A nanobody against Cmr5, change by change

The target was Cmr5, a protein associated with the type III-B CRISPR RAMP module, from Candidatus Verstraetearchaeota. The site was a mostly helical surface, with both aromatic and charged side chains, and some adjoining loops.

Target sequence: MSTYDVLRKFAPDASQIVRYVYFKSLARAEQELSPIRNKLLPLGEIGRGFFDAMKGVYVSAKERDKTSFFMKLYRHGDPKEILQMAEKFKNEAFRSTADDYERGFLICWEIMLRTLSSLKEEYPDYPLKDEQPQAAEVKTEEESFEVAPRKKSKEKEKNRSKNKDKDKDKDKD

Starting nanobody: EVQLVESGGGVVQPGGSLRLSCVASRIRYSLYVIAWYRQTPGNQRDWLATISITGSTSYADSVKGRFTVSRDNAKNTVYLQMNSLRPEDTALYYCRDQMAAYWGQGTLVTVSS

Predicted structure:
């Protein structure tokens, strides 16, 4: 079984962390990290690299660092460009100079970026709704299906037209 | 596990320059997306600049035009060139691996006359 085939067995776990973070289910993301760590670390350096990538996504979201790599892609990334990055990371993982840690790390990032791209195609406005004080309604999605978003399309969920700030009409920030 | 190490901090007069370096402790780990932050006591860390493995850069407005982030892939090193330094730039400077979310230990920059 190739190194790539071994790691693909954990693709569902990597994708699930991205889905939890995407839909703001950080408590569930945190709960998944310990069990998956216990399955990955016995694989040696390749498993450690894979786990560190998953943890990197969770930590970036928990810290709410909008300047982090993942959070910038989450909020503003173009799905096609995200897929191009995923392909680039896959190619880097197979270069002859990569060690096992780096391979596990990059393959996991490839999987997570493909998942992120798909989510952004299906739910493009969800990441930008985090300024709404709707914690109660977000829990509803976390209870049932974490991949099923709660789009509250009362207003401004589409923000590709952000030039309307000239009208400081009333919104409170 | 990857650890980042910053160096190049020190004391400099206003208007002076410093170059900070960021390296990874793991020899074969490539620095893919690295950002620089700084922190003053009692405050959160402020983002300053990011560089990707392809060399694409971005900057906070507060340092644009004065700070330049760069990389040397042969040395697996990321740099922050800081010019026209001001007393307000006095801080502990960190590099961060933006993909693994690892922080370095920080290097102190003091700008004083």
């Amino acid at each position: 079984m190739s190194t790539y085939d071994v790691l693909r067995k954990f693709a569902p776990d990597a994708s699930q962390i991205v889905r939890y973070v995407y839909f703001k289910s950080l408590a569930r993301a945190e709960q998944e990290l310990s069990p998956i760590r216990n399955k990955l670390l016995p694989l040696g350096e390749i498993g450690r690299g894979f786990f560190d990538a998953m943890k990197g996504v969770y930590v970036s979201a928990k810290e709410r660092d909008k300047t982090s790599f993942f959070m910038k892609l989450y909020r503003h990334g173009d799905p096609k460009e995200i897929l191009q990055m995923a392909e680039k990371f896959k190619n880097e993982a197979f270069r002859s100079t990569a060690d096992d840690y780096e391979r596990g790390f990059l393959i996991c990032w490839e999987i997570m970026l493909r998942t992120l791209s798909s989510l952004k195609e299906e739910y493009p406005d969800y990441p930008l709704k985090d300024e709404q004080p709707q914690a109660a309604e977000v829990k509803t999605e976390e209870e049932s299906f974490e991949v099923a978003p709660r789009k509250k399309s009362k207003e401004k969920e589409k923000n590709r037209s952000k030039n309307k700030d000239k009208d400081k009409d009333k919104d409170k920030d | 596990e990857v650890q980042l190490v910053e160096s190049g901090g020190g004391v400099v007069q206003p208007g002076g320059s410093l170059r900070l370096s960021c390296v990874a402790s793991r020899i074969r780990y490539s620095l893919y997306v690295i950002a620089w932050y700084r922190q003053t006591p009692g405050n959160q860390r402020d983002w300053l600049a990011t560089i990707s493995i392809t060399g694409s850069t971005s900057y906070a407005d507060s340092v644009k035009g004065r700070f330049t982030v760069s990389r040397d892939n042969a040395k697996n090193t990321v740099y922050l060139q800081m010019n026209s330094l001001r007393p307000e730039d006095t801080a502990l400077y960190y590099c961060r691996d933006q993909m693994a979310a690892y922080w370095g230990q920080g290097t102190l920059v003091t700008v004083s006359s």

Residues are numbered sequentially along each chain, not by an antibody scheme. Every structure and every verdict on binding you will meet here was computed, not measured. Each design was compared with the best one so far, which I'll call the parent sequence.

We begin with S30M/M99Q. The binder's S30, in CDR1, hydrogen-bonded to target E102, while M99, in CDR3, lay against the target's aromatic cluster of F69, F89, F105 and W109. What the pair did, basically, was sharply reduce predicted binding. No reliable placement emerged, so the contacts could not tell us which change was responsible.

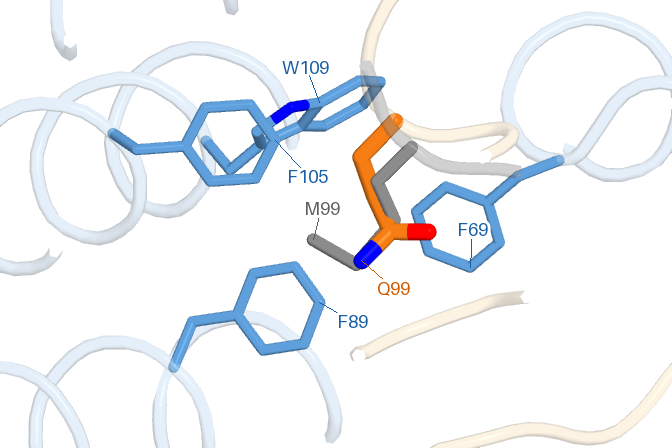
M99Q beside target F69, F89, F105 and W109, with the old side chain gray, the new one orange and target residues blue. Dashes in these pictures mark polar contacts in a single prediction; the discussion ignores those that don't recur across predictions.

Next came S58E, in CDR2, where the serine only grazed target K72. Computed for this change: tighter binding. The glutamate formed a salt bridge with K72, presumably because it supplied both reach and opposite charge. This became the parent sequence.

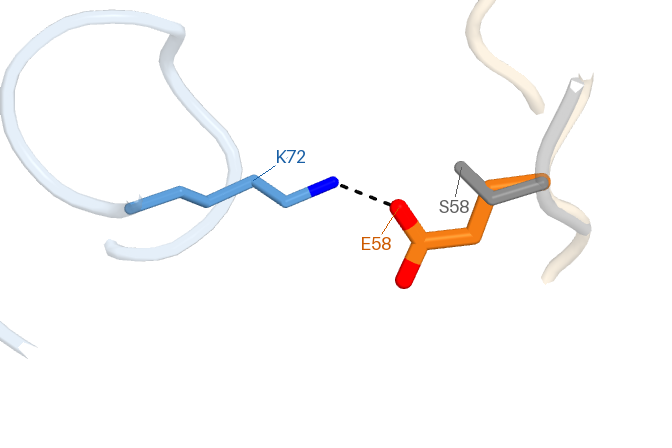
S58E beside target K72.

Then Y32P/Q98Y/A100Y. In CDR1, Y32 hydrogen-bonded to target E102 and touched L106. In CDR3, Q98 bonded to the backbone of target T67 and touched F69, and A100 rested on target F105. The effect on the target: a probable large impairment. The model found no dependable pose. Proline may have distorted its loop, or the tyrosines may have been too bulky.

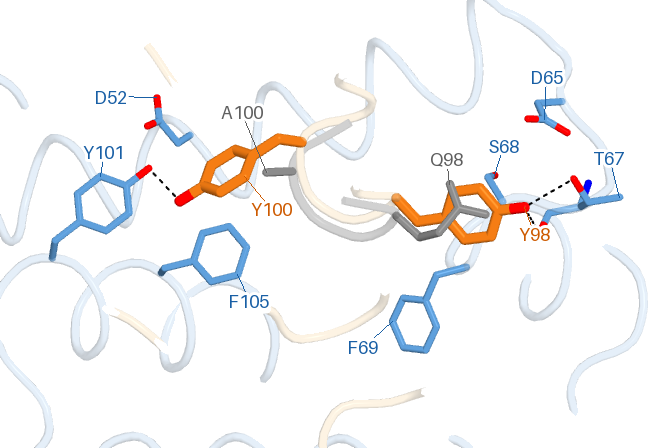
Q98Y and A100Y near target T67, F69 and F105.

A101G changed a CDR3 alanine that touched target V59. Bearing this substitution, the binder was predicted to bind less strongly. Glycine made no lasting contact, and framework V2 lost target Y101. The position apparently benefited from a nonpolar side chain.

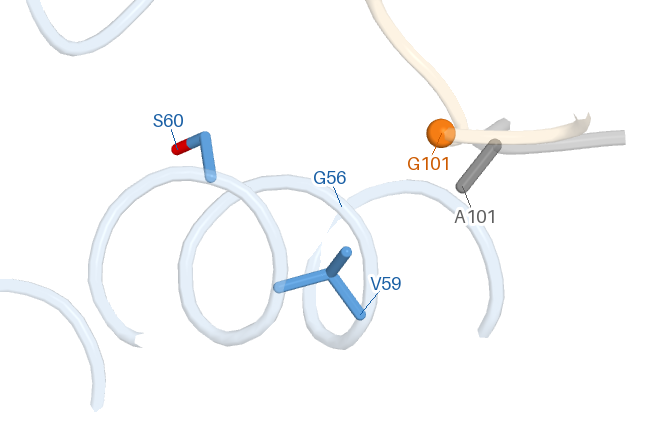
A101G near target G56, V59 and S60.

In the S30V/R96G design, S30 had been hydrogen-bonding to target R95 and E102, and CDR3's R96 had salt bridges to target E63 and D65. From what the model said, the pair likely diminished binding. Valine just brushed E102, glycine held nothing steadily, and framework Y37 lost its bond to target T67. Either loss of polar partners could have been costly. S58E was still the only change retained.

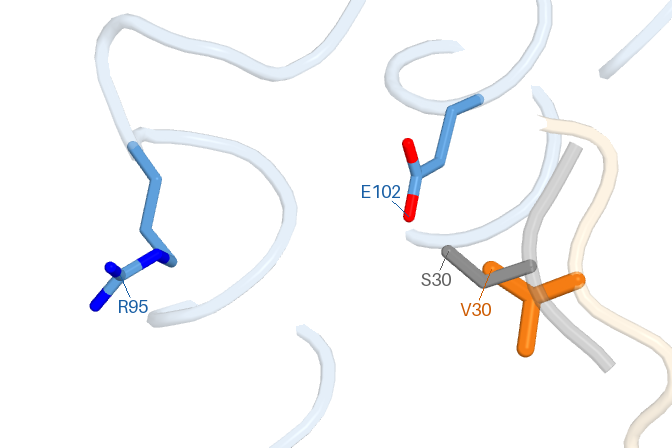
S30V beside target R95 and E102.

Now M99Q alone, replacing the methionine in the aromatic cluster. Its predicted effect was unfavorable for binding. Glutamine kept target F69, F105 and W109 but lost F89. The binder's L31 gained contacts, while R26 and R28 lost some. A polar amide probably suited these greasy rings less well than methionine did.

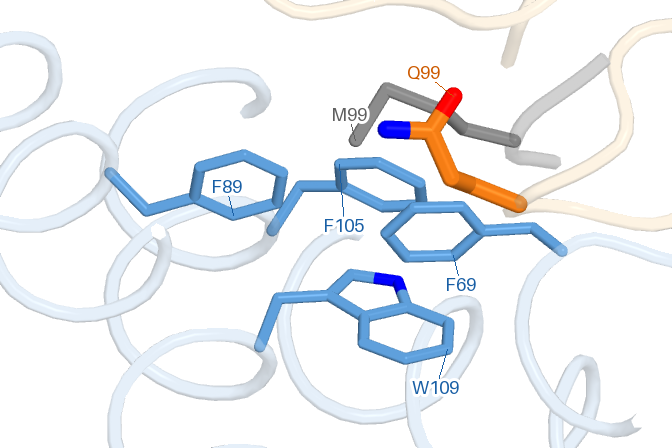
M99Q among target F69, F89, F105 and W109.

Y29N replaced a CDR1 tyrosine lying against target Y101. What it did, basically, was leave predicted binding about as it was. Asparagine only skimmed target E102, so the ring contact seemed dispensable. The parent sequence stayed.

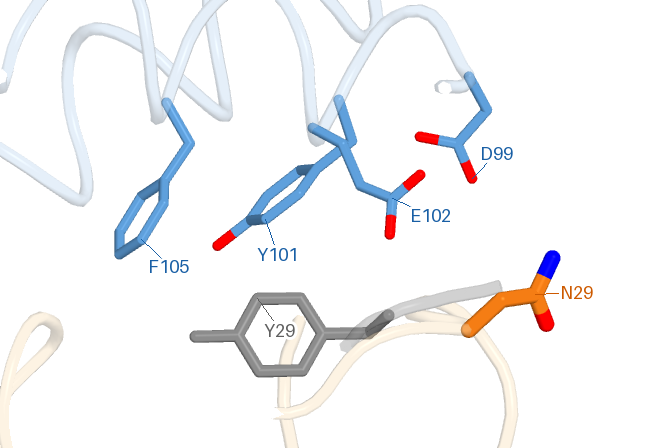
Y29N near target Y101, E102 and F105.

M99Y/A100Y changed both the methionine in the cluster and the alanine on target F105. Computed for the pair: much weaker binding. The binder's Y99 still reached the whole cluster, but its Y100 met target G56 instead of F105. The pose shifted, and Y32 lost target E102 and L106. The added bulk likely displaced the binder, though neither tyrosine was tried alone.

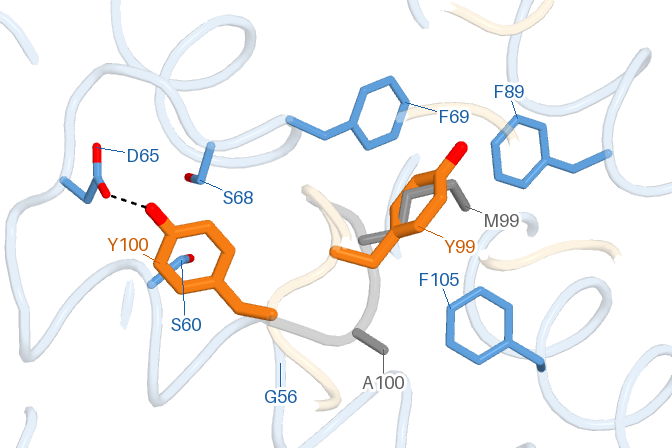
M99Y and A100Y near target G56, F69, F89 and F105.

E58W replaced the glutamate paired with target K72. On the target, this was a probable impairment. Tryptophan made only glancing contact with the lysine. Taken with the serine, that suggested charge mattered here more than size.

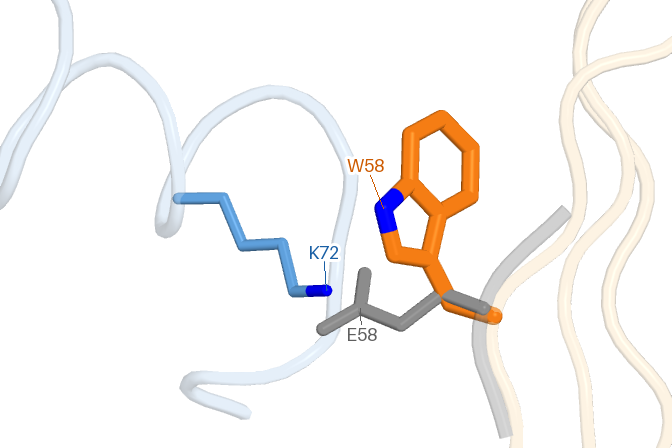
E58W beside target K72.

A100P returned to the alanine on target F105. Bearing proline there, the binder was predicted to bind far less strongly. It had no trustworthy pose, leaving no contacts to interpret. Proline restricts the backbone and removes its amide hydrogen, which this loop may not have tolerated.

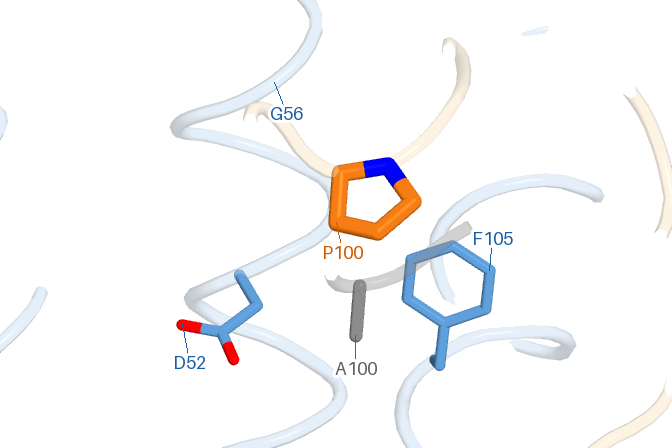
A100P near target D52, G56 and F105.

Next, Y32R/Y102W. Y32 had engaged target E102 and L106, and the binder's Y102, in CDR3, had hydrogen-bonded to target D52. From what the model said, the pair likely enhanced binding. R32 lay against target F105, and W102 against D52. The binder's R28 gained a salt bridge to target E102 and L31 reached target E92, while V2 and R26 gave up contacts. Arginine can stack on aromatic rings, and the CDR1 rearrangement may have helped, but neither change was isolated. Both joined S58E in the parent sequence.

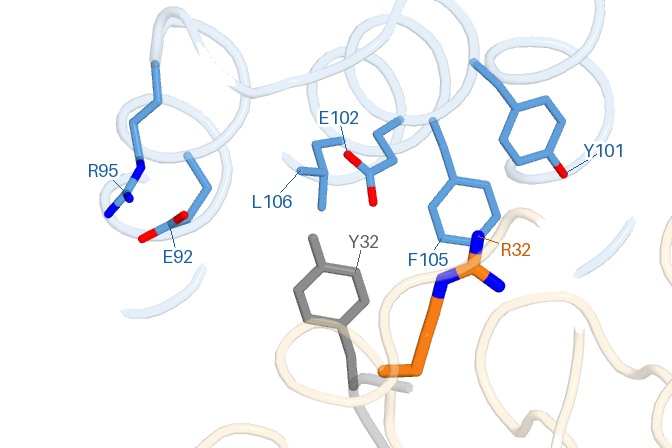
Y32R near target E92, E102, F105 and L106.

Q98N/A101L/W102F stayed within CDR3. Q98 had touched target T67, S68 and F69, A101 had touched target V59, and W102 target D52. The predicted effect was favorable for binding. N98 kept its bond to the T67 backbone, and its own backbone now bonded to that of F69. L101 covered V59 and S60, and F102 stayed on D52, although Y37 lost target D65 and R96 lost target E63. A closer backbone fit and more nonpolar contact plausibly outweighed those losses. All three changes were carried forward, sharing the credit.

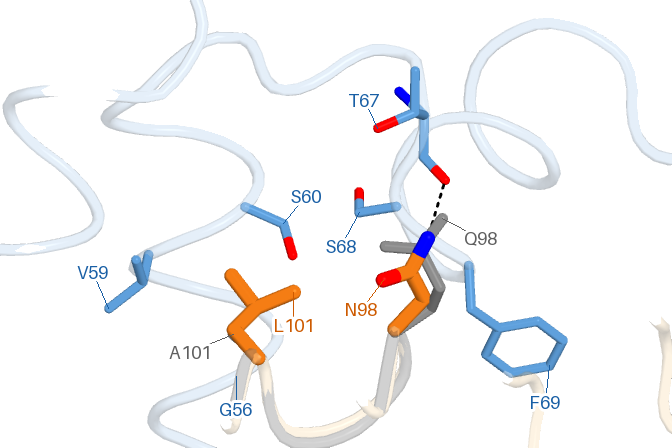
Q98N and A101L near target V59, S60, T67 and F69, with the old binder laid onto the new pose.

Then R28K/N98R/M99I. In CDR1, R28 had salt bridges to target E92 and E102; N98 held the target's T67 to F69 stretch, and M99 sat in the cluster. What these changes did, basically, was greatly reduce predicted binding. K28 had just a backbone hydrogen bond to E102, R98 traded T67 for a salt bridge with target D65, and I99 missed target F89. The pose moved, pulling R32 off target F105, and framework Y37 and W47 off T67. The new salt bridge apparently could not compensate.

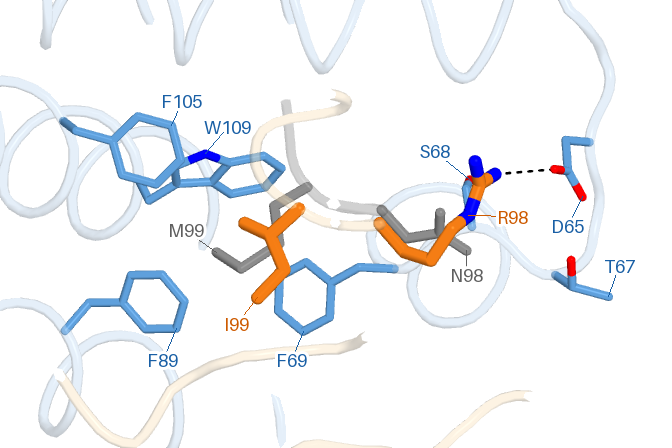
M99I and N98R near target D65, T67, F69 and F89.

R32N/M99I replaced the arginine on target F105 and, again, the methionine in the cluster. Computed for this design: weaker binding. N32 found no stable partner, I99 again missed target F89, and the pose shifted, with F102 leaving target D52. Both replacements may have lacked reach.

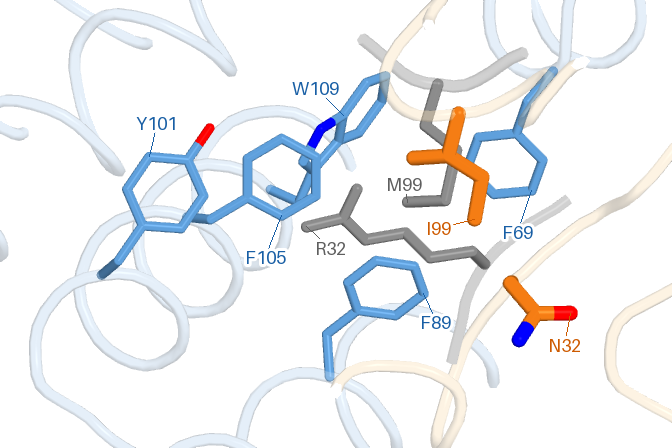
M99I and R32N near target F69, F89, F105 and W109.

In R28K/L31I, R28 had been paired with target E92 and E102, and L31 had touched target E92 and L106. On the target: probably a wash. K28 lost its salt bridges and approached the like-charged target R95, while I31 added contact with E102. The contacts did not explain why this cost so little. The parent sequence was kept.

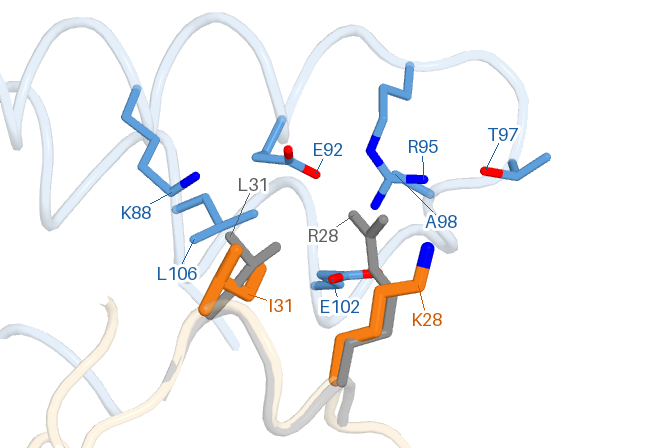
L31I and R28K near target E92, R95, E102 and L106.

So the best design carried Y32R/S58E/Q98N/A101L/Y102F. It was predicted to bind far better than the start, with a confidently modelled interface.

Final sequence: EVQLVESGGGVVQPGGSLRLSCVASRIRYSLRVIAWYRQTPGNQRDWLATISITGSTEYADSVKGRFTVSRDNAKNTVYLQMNSLRPEDTALYYCRDNMALFWGQGTLVTVSS

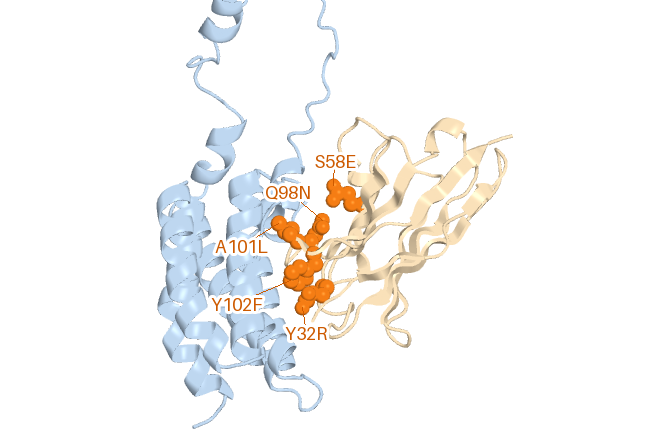
The whole final complex, with the target pale blue, the binder pale orange and side chains differing from the start as orange spheres.

What, then, did this target want? The predictions favored a flexible, nonpolar methionine at binder position 99, reaching across the aromatic cluster to F89, with a small alanine at 100 against target F105. They favored an acidic side chain at 58, facing target K72. As groups, they also favored arginine at 32 on F105, asparagine at 98 along the target's T67 loop, leucine at 101 over target V59, and an aromatic ring at 102 beside target D52.

They disfavored glutamine at 99, proline at 100, glycine at 101 and tryptophan at 58. Designs with isoleucine or tyrosine at 99, tyrosine at 100, or glycine in place of R96 were also predicted to bind less well, though always with other changes present. Binder positions 28, 29 and 31 looked more forgiving.